# Nanobody Substitutions at the Surface of an ABM Domain

The target was an ABM domain-containing protein from the Terrabacteria group, and the sequence used may represent one domain of it. The site addressed by the binder, a nanobody, spanned a helical face, a neighbouring strand and the loop leading into that strand.

Target sequence: MVTVGFLIQFEAKPGKEADVEQELKKALAVVQKEPATIAWFAARMGHSKYVVFDVFPDEEGRQAHFNANAAALQAAGSELFVEGSLVLERVDILAAKLPE

Starting nanobody: EVQLVESGGGVVQPGGSLRLSCAASGFTLSFNPMYWYRQAAGIERELIAYIFGDNLTEYVDSVKGRFTISRDNSENTMYLQMNSLRAEDTGLYYCARLDKFYFGLRLRADLIDHWGQGTLVTVSS

Predicted structure:
């Protein structure tokens, strides 16, 4: 079912960790409305580093997610992330286990 | 076998216009971040603009308002419309692709995965 995804990594500016986490929790409401976003995970790694991993049925669904969210991510990043820390990688899903 | 081929360069007078093309093969251009760089004599290649997705474009201040990126997905081709050209715009123009995407305009040329061969723009009276 899922074939492609994004791996997105970033680091919060010192003192902005709670704001980053708030923005990630708010982003869930947007993602819930996206029919092609099959699974979406936002996680903290240690103190100030974060990852978002999400998966889609195909490249069109992945592109639709990017088109809907890129401007908001860029705006949040300019305010909240260490400059240059926001990296987006397109990934192929080799194996997946999703809830039935 | 990603390939990028630029065309449309030439000689124009100051104030003139050119439209550059970057024909892509081996990948779908609209699903990838695409970049324009330029190189004046004796200077490193510098990023001037990029496009990714439907609405994400950024331009360096020196070309903002004069240059416009666009693309034609049916032709798998990116364009750079250059208006109000100045002598300072003279140089080799390259299209480029990077597999990772970094937001912003500070992408060093040595991180680029794929380059075209360049097209020469000369702005002289």
């Amino acid at each position: 079912m899922v074939t492609v995804g994004f791996l997105i990594q970033f680091e919060a500016k010192p003192g902005k960790e709670a704001d980053v986490e708030q923005e990630l929790k708010k982003a869930l409401a947007v993602v819930q409305k996206e029919p092609a976003t099959i699974a979406w995970f936002a996680a903290r790694m240690g103190h100030s580093k974060y990852v978002v991993f999400d998966v889609f049925p195909d490249e069109e669904g992945r592109q639709a997610h990017f088109n809907a969210n890129a401007a908001a991510l860029q705006a949040a990043g300019s305010e909240l992330f260490v400059e240059g820390s926001l990296v987006l990688e397109r990934v192929d899903i080799l194996a997946a286990k999703l809830p039935e | 076998e990603v390939q990028l081929v630029e065309s449309g360069g030439g000689v124009v007078q100051p104030g003139g216009s050119l439209r550059l093309s970057c024909a892509a093969s081996g990948f779908t251009l609209s699903f990838n971040p695409m970049y324009w760089y330029r190189q004046a004599a004796g200077i490193e290649r510098e990023l001037i603009a990029y496009i990714f997705g439907d609405n994400l474009t950024e331009y360096v201040d020196s070309v903002k308002g004069r240059f416009t990126i666009s693309r034609d997905n049916s032709e798998n081709t990116m364009y750079l419309q250059m208006n109000s050209l100045r002598a300072e715009d003279t140089g080799l123009y390259y299209c480029a692709r990077l597999d990772k995407f970094y937001f912003g305009l500070r992408l060093r040329a040595d991180l680029i995965d794929h380059w075209g061969q360049g097209t020469l723009v000369t702005v002289s009276s």

The target's helical face ran from Glu59 to Gln74, and its loop and strand from Glu83 to Arg90. All structures and effects on binding were computed predictions, not measurements. Each variant was built on and compared with the current lead, initially the starting nanobody, and its substitutions were kept only if it outperformed that lead.

## 1. N32Y+K100N

N32Y+K100N underperformed in silico. In the lead, Asn32 of CDR1 hydrogen-bonded to target Arg90, while Lys100 of CDR3 lay against target Val87 and formed a salt bridge with Glu89. The variant could not be placed reliably, leaving its contacts unknown.

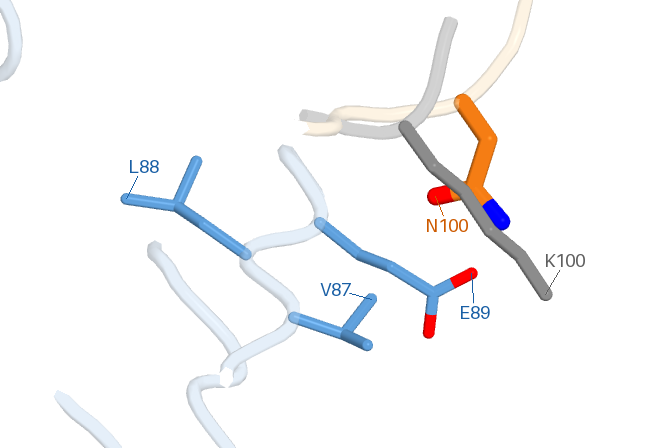
K100N overlaid on the lead's pose near target Val87, Leu88 and Glu89, with the old side chain gray, the new one orange and target residues blue. The close-ups each come from a single predicted structure, whose polar contacts are dashed; the discussion ignores those that don't recur across predictions.

## 2. K100N

K100N alone underperformed by a wide margin, and no dependable complex emerged. Asparagine is shorter than lysine and uncharged, so it probably sacrificed both the reach to target Val87 and the attraction to Glu89.

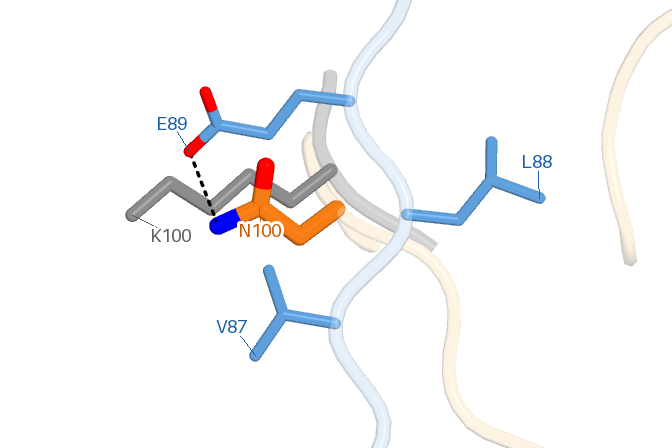
K100N beside target Val87, Leu88 and Glu89.

## 3. N32Y+F52V

The lead outperformed N32Y+F52V. Binder Tyr32 rested against target Arg90 in place of the earlier hydrogen bond, and Val52 in CDR2 still met target Phe66. However, binder Asp54 and Asp99 lost backbone hydrogen bonds to target Asn67 and Arg90, respectively, and Lys100 lost its packing against target Glu89, suggesting a shifted fit.

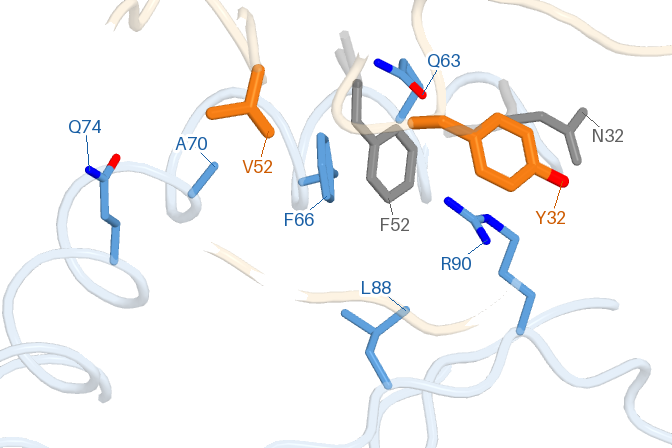
F52V and N32Y with target residues including Phe66, Leu88 and Arg90.

## 4. F52V+D99N

F52V+D99N underperformed in silico and gave no trustworthy pose. Binder Phe52 had contacted target Phe66, and Asp99 had made a backbone hydrogen bond to target Arg90. Either the lost ring or the lost charge could have contributed.

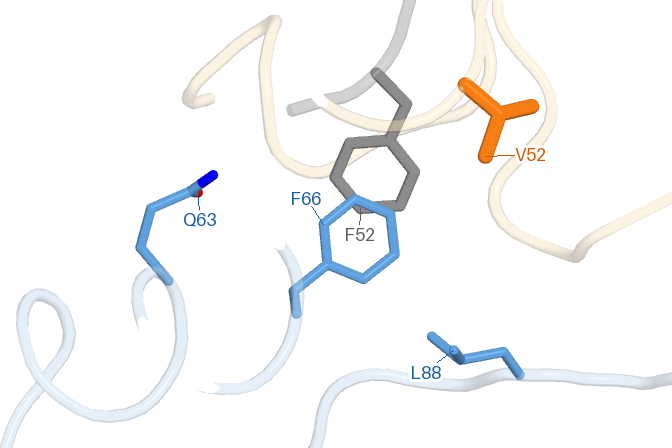
F52V near target Gln63, Phe66 and Leu88.

## 5. L56S

L56S underperformed severely. Leu56 in CDR2 had only grazed target Phe66, Ala70 and Gln74, yet the serine variant had no reliable placement. Such light contacts did not explain so large an effect, although a loss of nonpolar cover was plausible.

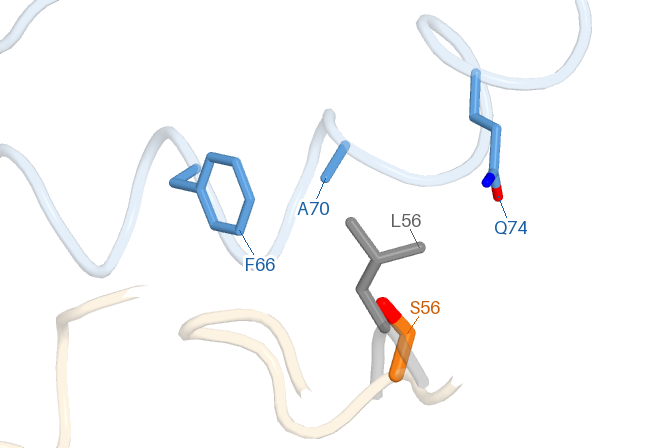
L56S overlaid on the lead's pose beside target Phe66, Ala70 and Gln74.

## 6. L56R+L98K

The lead far outperformed L56R+L98K, whose pose remained uncertain. Binder Leu56 had bordered target Phe66 and Ala70, and Leu98 had brushed target Arg90. Positive charges may have suited neither the nonpolar patch nor the nearby arginine.

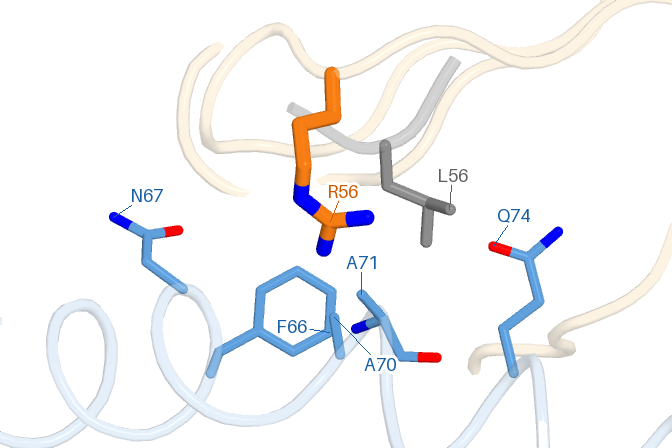
L56R among target Phe66, Asn67, Ala70, Ala71 and Gln74.

## 7. N32Y+T57I

N32Y+T57I outperformed the start in silico and became the current lead. Binder Tyr32 exchanged a hydrogen bond for packing against target Arg90, whose flat guanidinium group suits an aromatic partner. Position 57 had no persistent target contact before or after. Binder Phe103 gained a main-chain hydrogen bond with target Leu86, while Asp99 lost its bond to target Arg90. Neither substitution was tested alone, so the credit could not be divided.

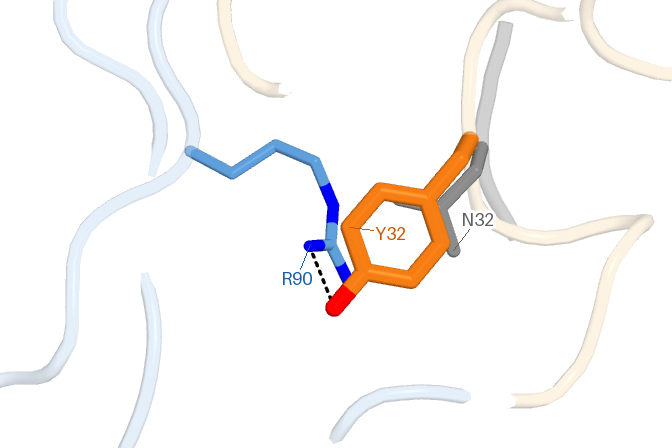
N32Y beside target Arg90.

## 8. F31H+F52Y

F31H+F52Y outperformed the current lead and replaced it. Like the phenylalanine before it, binder His31 lay against target Glu59 and Gln63 and made a backbone hydrogen bond to Arg90. Binder Tyr52 likewise kept contact with target Phe66 and Leu88. Both substitutions added polarity while preserving a ring, but the unchanged contacts did not explain the gain.

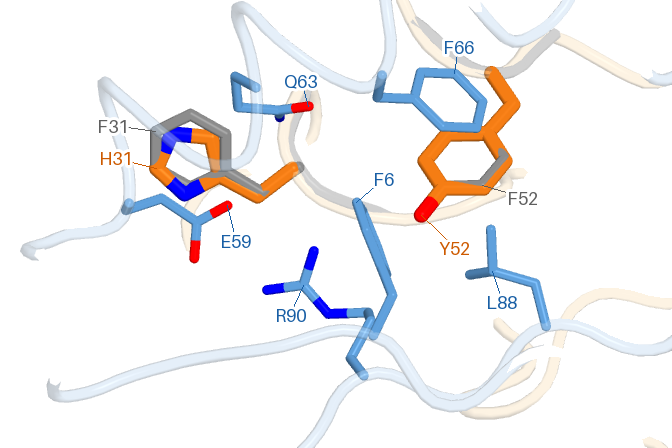
F31H and F52Y with target Phe6, Glu59, Gln63, Phe66, Leu88 and Arg90.

## 9. S30Q+E58F

S30Q+E58F roughly matched the lead and was not kept. Binder Gln30, like serine, only skimmed target Gln63. Target Gln74 lost its hydrogen bonds from binder positions 50 and 58, target Leu88 its packing with Phe101, and target Glu83 its salt bridge with Arg106. Binder Leu56 gained contact with target Ala71, which did not obviously account for the even result.

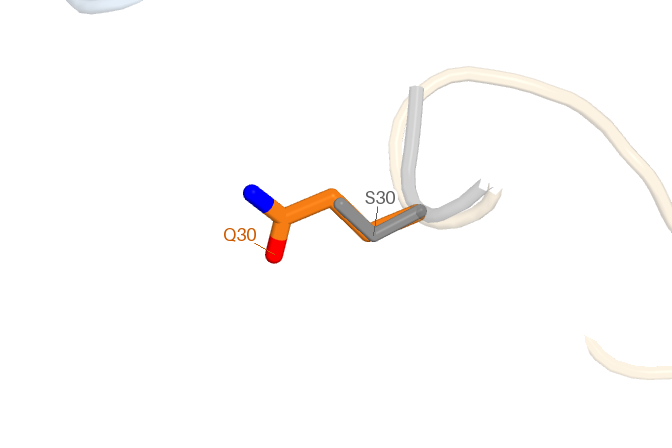
S30Q, with no target residue close enough to be drawn.

## 10. E58N+D99T

E58N+D99T performed about level with the lead, which stayed in place. Binder Asn58 gave up the hydrogen bond to target Gln74, whereas Thr99 gained a main-chain bond with target Arg90 and Tyr102 reached target Gly84. Binder Asn55, Leu56 and Phe101 lost interactions with target Asn67, Ala70 and Leu88, respectively, so gains and losses may have cancelled.

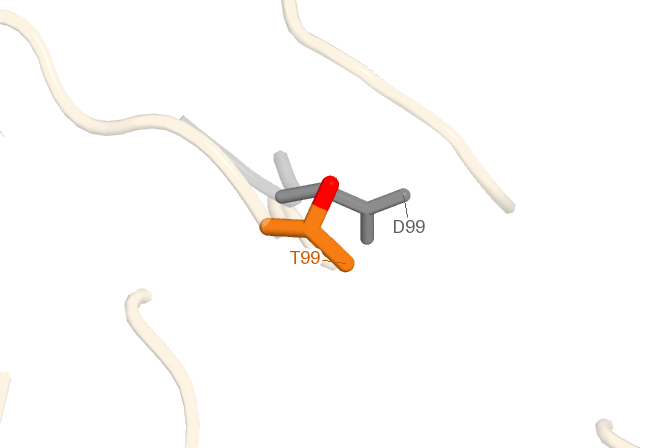
D99T, with no target residue near enough to appear.

## 11. S30N+Y52F

In silico, S30N+Y52F underperformed. Binder Asn30 remained at the fringe of target Gln63, and Phe52 still met target Phe66 and Leu88, but His31 lost its packing against target Gln63. The result was consistent with a useful Tyr52 hydroxyl without isolating it.

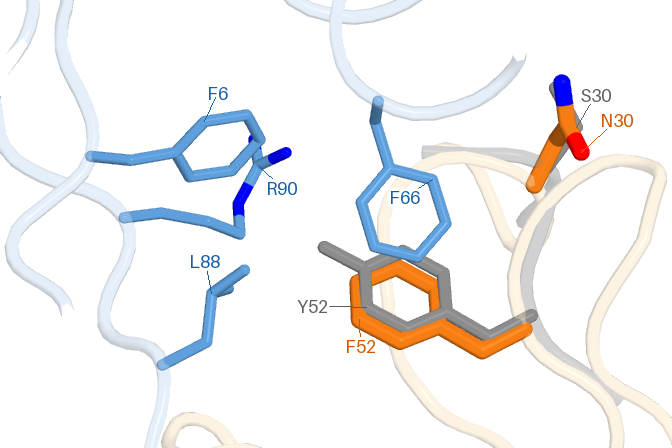
Y52F and S30N with target Phe6, Phe66, Leu88 and Arg90.

## 12. S30Y

S30Y outperformed the current lead and was carried forward. Where binder Ser30 had scarcely reached target Gln63, tyrosine lay against it and hydrogen-bonded to target Asn67. A long ring with a polar tip apparently bridged a gap that glutamine and asparagine had left open.

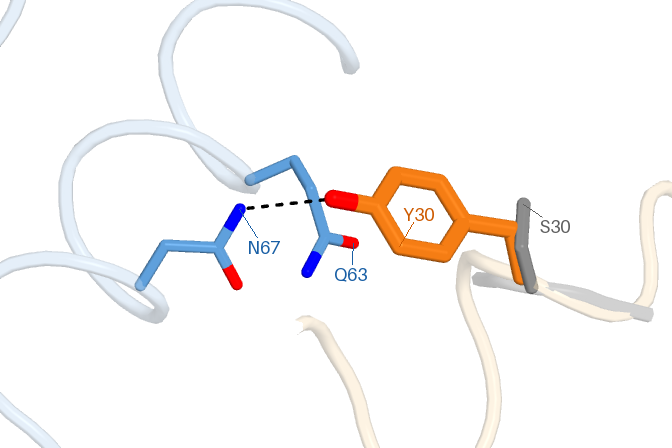
S30Y beside target Gln63 and Asn67.

## 13. D54F+F101N

D54F+F101N underperformed heavily and yielded no credible pose. Binder Asp54 had engaged target Asn67 through packing and hydrogen bonds, while Phe101 had covered target Leu88 and paired with its backbone. Exchanging polar and nonpolar character probably mismatched one or both sites.

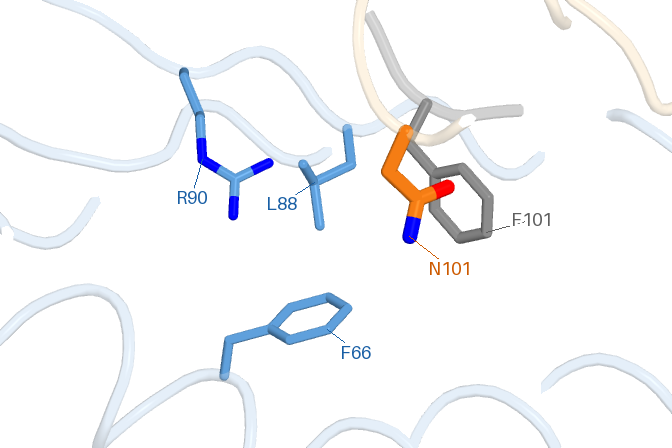
F101N near target Phe66, Leu88 and Arg90.

## 14. N55Q+F101Y

The lead outperformed N55Q+F101Y. Binder Gln55 turned a marginal contact into a hydrogen bond with the backbone of target Asn67 and, along with Leu56, reached target Ala71. Binder Tyr101 kept its interactions with target Leu88 and added a hydrogen bond to Gln74. These added contacts did not explain the decline, though burying polar groups can cost more than their bonds return.

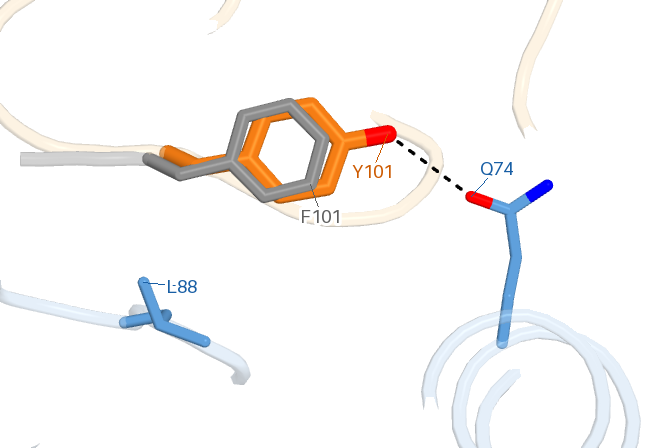
F101Y with target Gln74 and Leu88.

## 15. L56D+F103I

L56D+F103I underperformed by a large margin, with its placement unresolved. In the lead, binder Leu56 sat against target Phe66 and Ala70, and Phe103 against target Leu73, Gln74 and Leu86. A charge on the first patch, or a smaller branched side chain on the second, probably disturbed nonpolar packing.

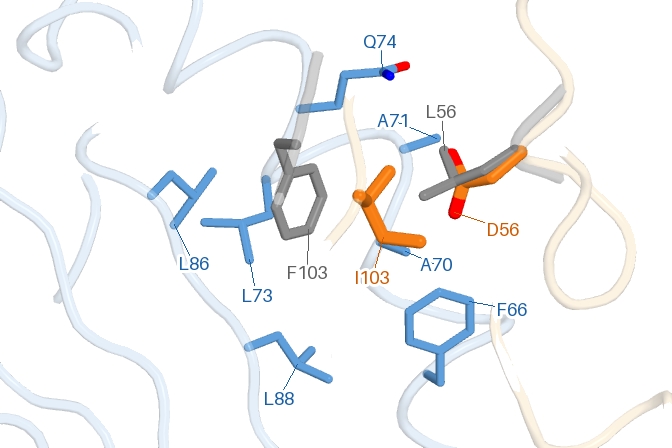
F103I and L56D overlaid on the lead's pose near target residues including Phe66, Ala70, Leu73 and Leu86.

## 16. F101N+F103I

The lead greatly outperformed F101N+F103I, which could not be positioned with confidence. Both CDR3 rings were removed from a hydrophobic surface formed by target Leu73, Leu86 and Leu88. They may also have steadied the loop for backbone pairing with the target.

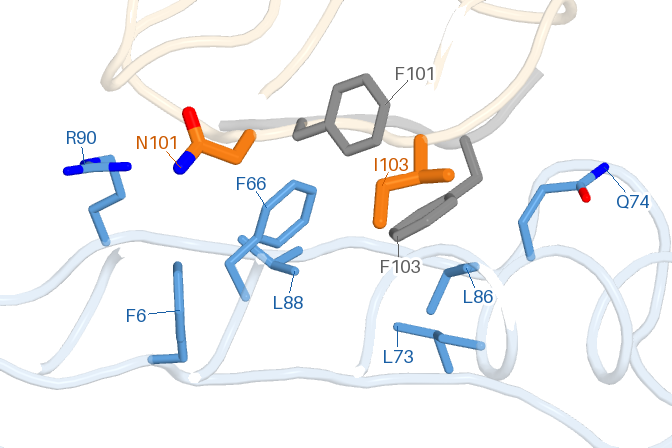
F103I and F101N with target residues including Leu73, Leu86 and Leu88.

## 17. Y32D+R106E

Y32D+R106E underperformed in silico. Binder Asp32 formed a salt bridge with target Arg90, replacing the packing and hydrogen bond that tyrosine made in this lead. Binder Glu106 turned a salt bridge with target Glu83 into a like-charge encounter, and binder Arg97 came close to target Arg90. These repulsions, with lost packing on target Gln63 and Leu88, plausibly outweighed the new ion pair.

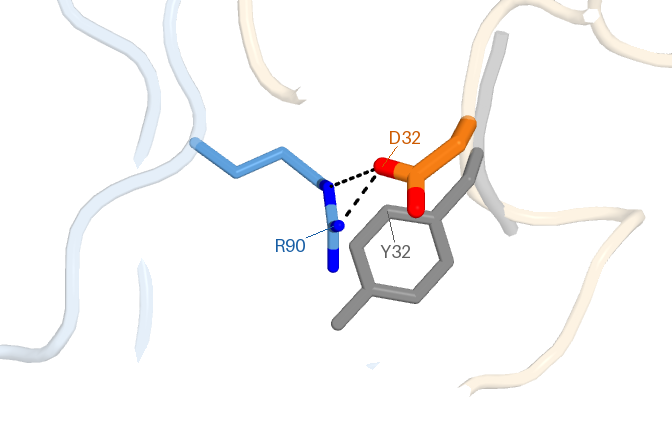
Y32D beside target Arg90.

## 18. K100N

Applied to the current lead, K100N underperformed. Binder Asn100 kept contact with target Glu89 and bonded to the backbone of target Arg90, but no longer reached Val87. Lys100 made no salt bridge in this lead, suggesting that its long aliphatic stem mattered in its own right.

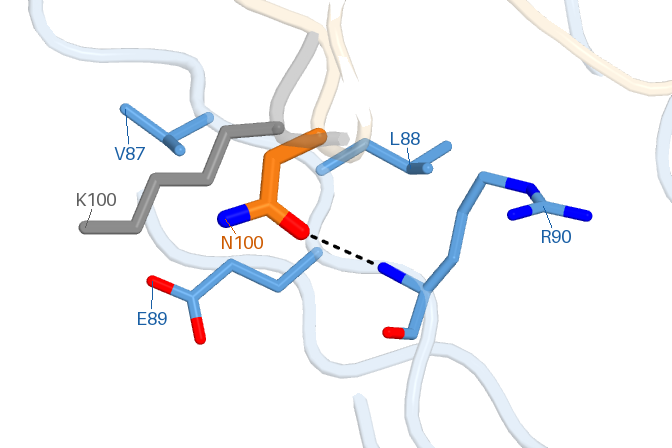
K100N alongside target Val87, Leu88, Glu89 and Arg90.

## 19. D99Q+F101W

D99Q+F101W underperformed the lead. Binder Gln99 replaced a glancing contact with hydrogen bonding to the backbone of target Arg90. Binder Trp101 kept its main-chain bond but shifted its packing from target Leu88 to Leu73 and Leu86. Binder Phe103 left target Leu73 for Gly77 and Ser78, and Tyr50 lost its bond to target Gln74. The larger indole may have crowded its neighbours.

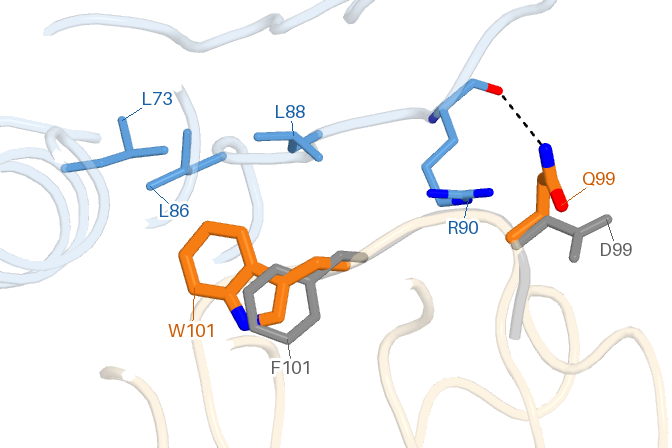
F101W and D99Q with target Leu73, Leu86, Leu88 and Arg90.

## The resulting design and the target's preferences

Variant 12, carrying S30Y+F31H+N32Y+F52Y+T57I, was the best overall. It far outperformed the start in silico, and its interface was predicted with moderate confidence.

Final nanobody: EVQLVESGGGVVQPGGSLRLSCAASGFTLYHYPMYWYRQAAGIERELIAYIYGDNLIEYVDSVKGRFTISRDNSENTMYLQMNSLRAEDTGLYYCARLDKFYFGLRLRADLIDHWGQGTLVTVSS

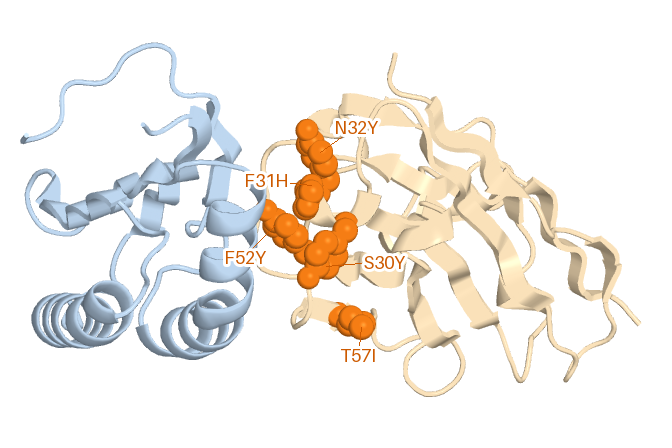
The whole final complex, with the target pale blue, the binder pale orange and side chains that differ from the start as orange spheres.

In CDR3, the predictions favored phenylalanines at 101 and 103, covering target Leu73, Leu86 and Leu88 while pairing with the target backbone. They also favored the long Lys100 across target Val87 and Glu89. In CDR2, they preferred an aromatic residue at 52 and a nonpolar Leu56 around target Phe66, with polar Asp54 facing target Asn67. In CDR1, they favored Tyr30 spanning target Gln63 and Asn67, and rings at 31 and 32 against target Glu59 and Arg90, respectively. Only positions 30, 56 and 100 were tested singly, so the other preferences were less certain.

The predictions argued against polar or charged residues at binder position 56, shortening Lys100, shrinking the interface rings, enlarging Phe101, or placing a negative charge beside target Glu83. Extra hydrogen bonds did not by themselves ensure better predicted binding.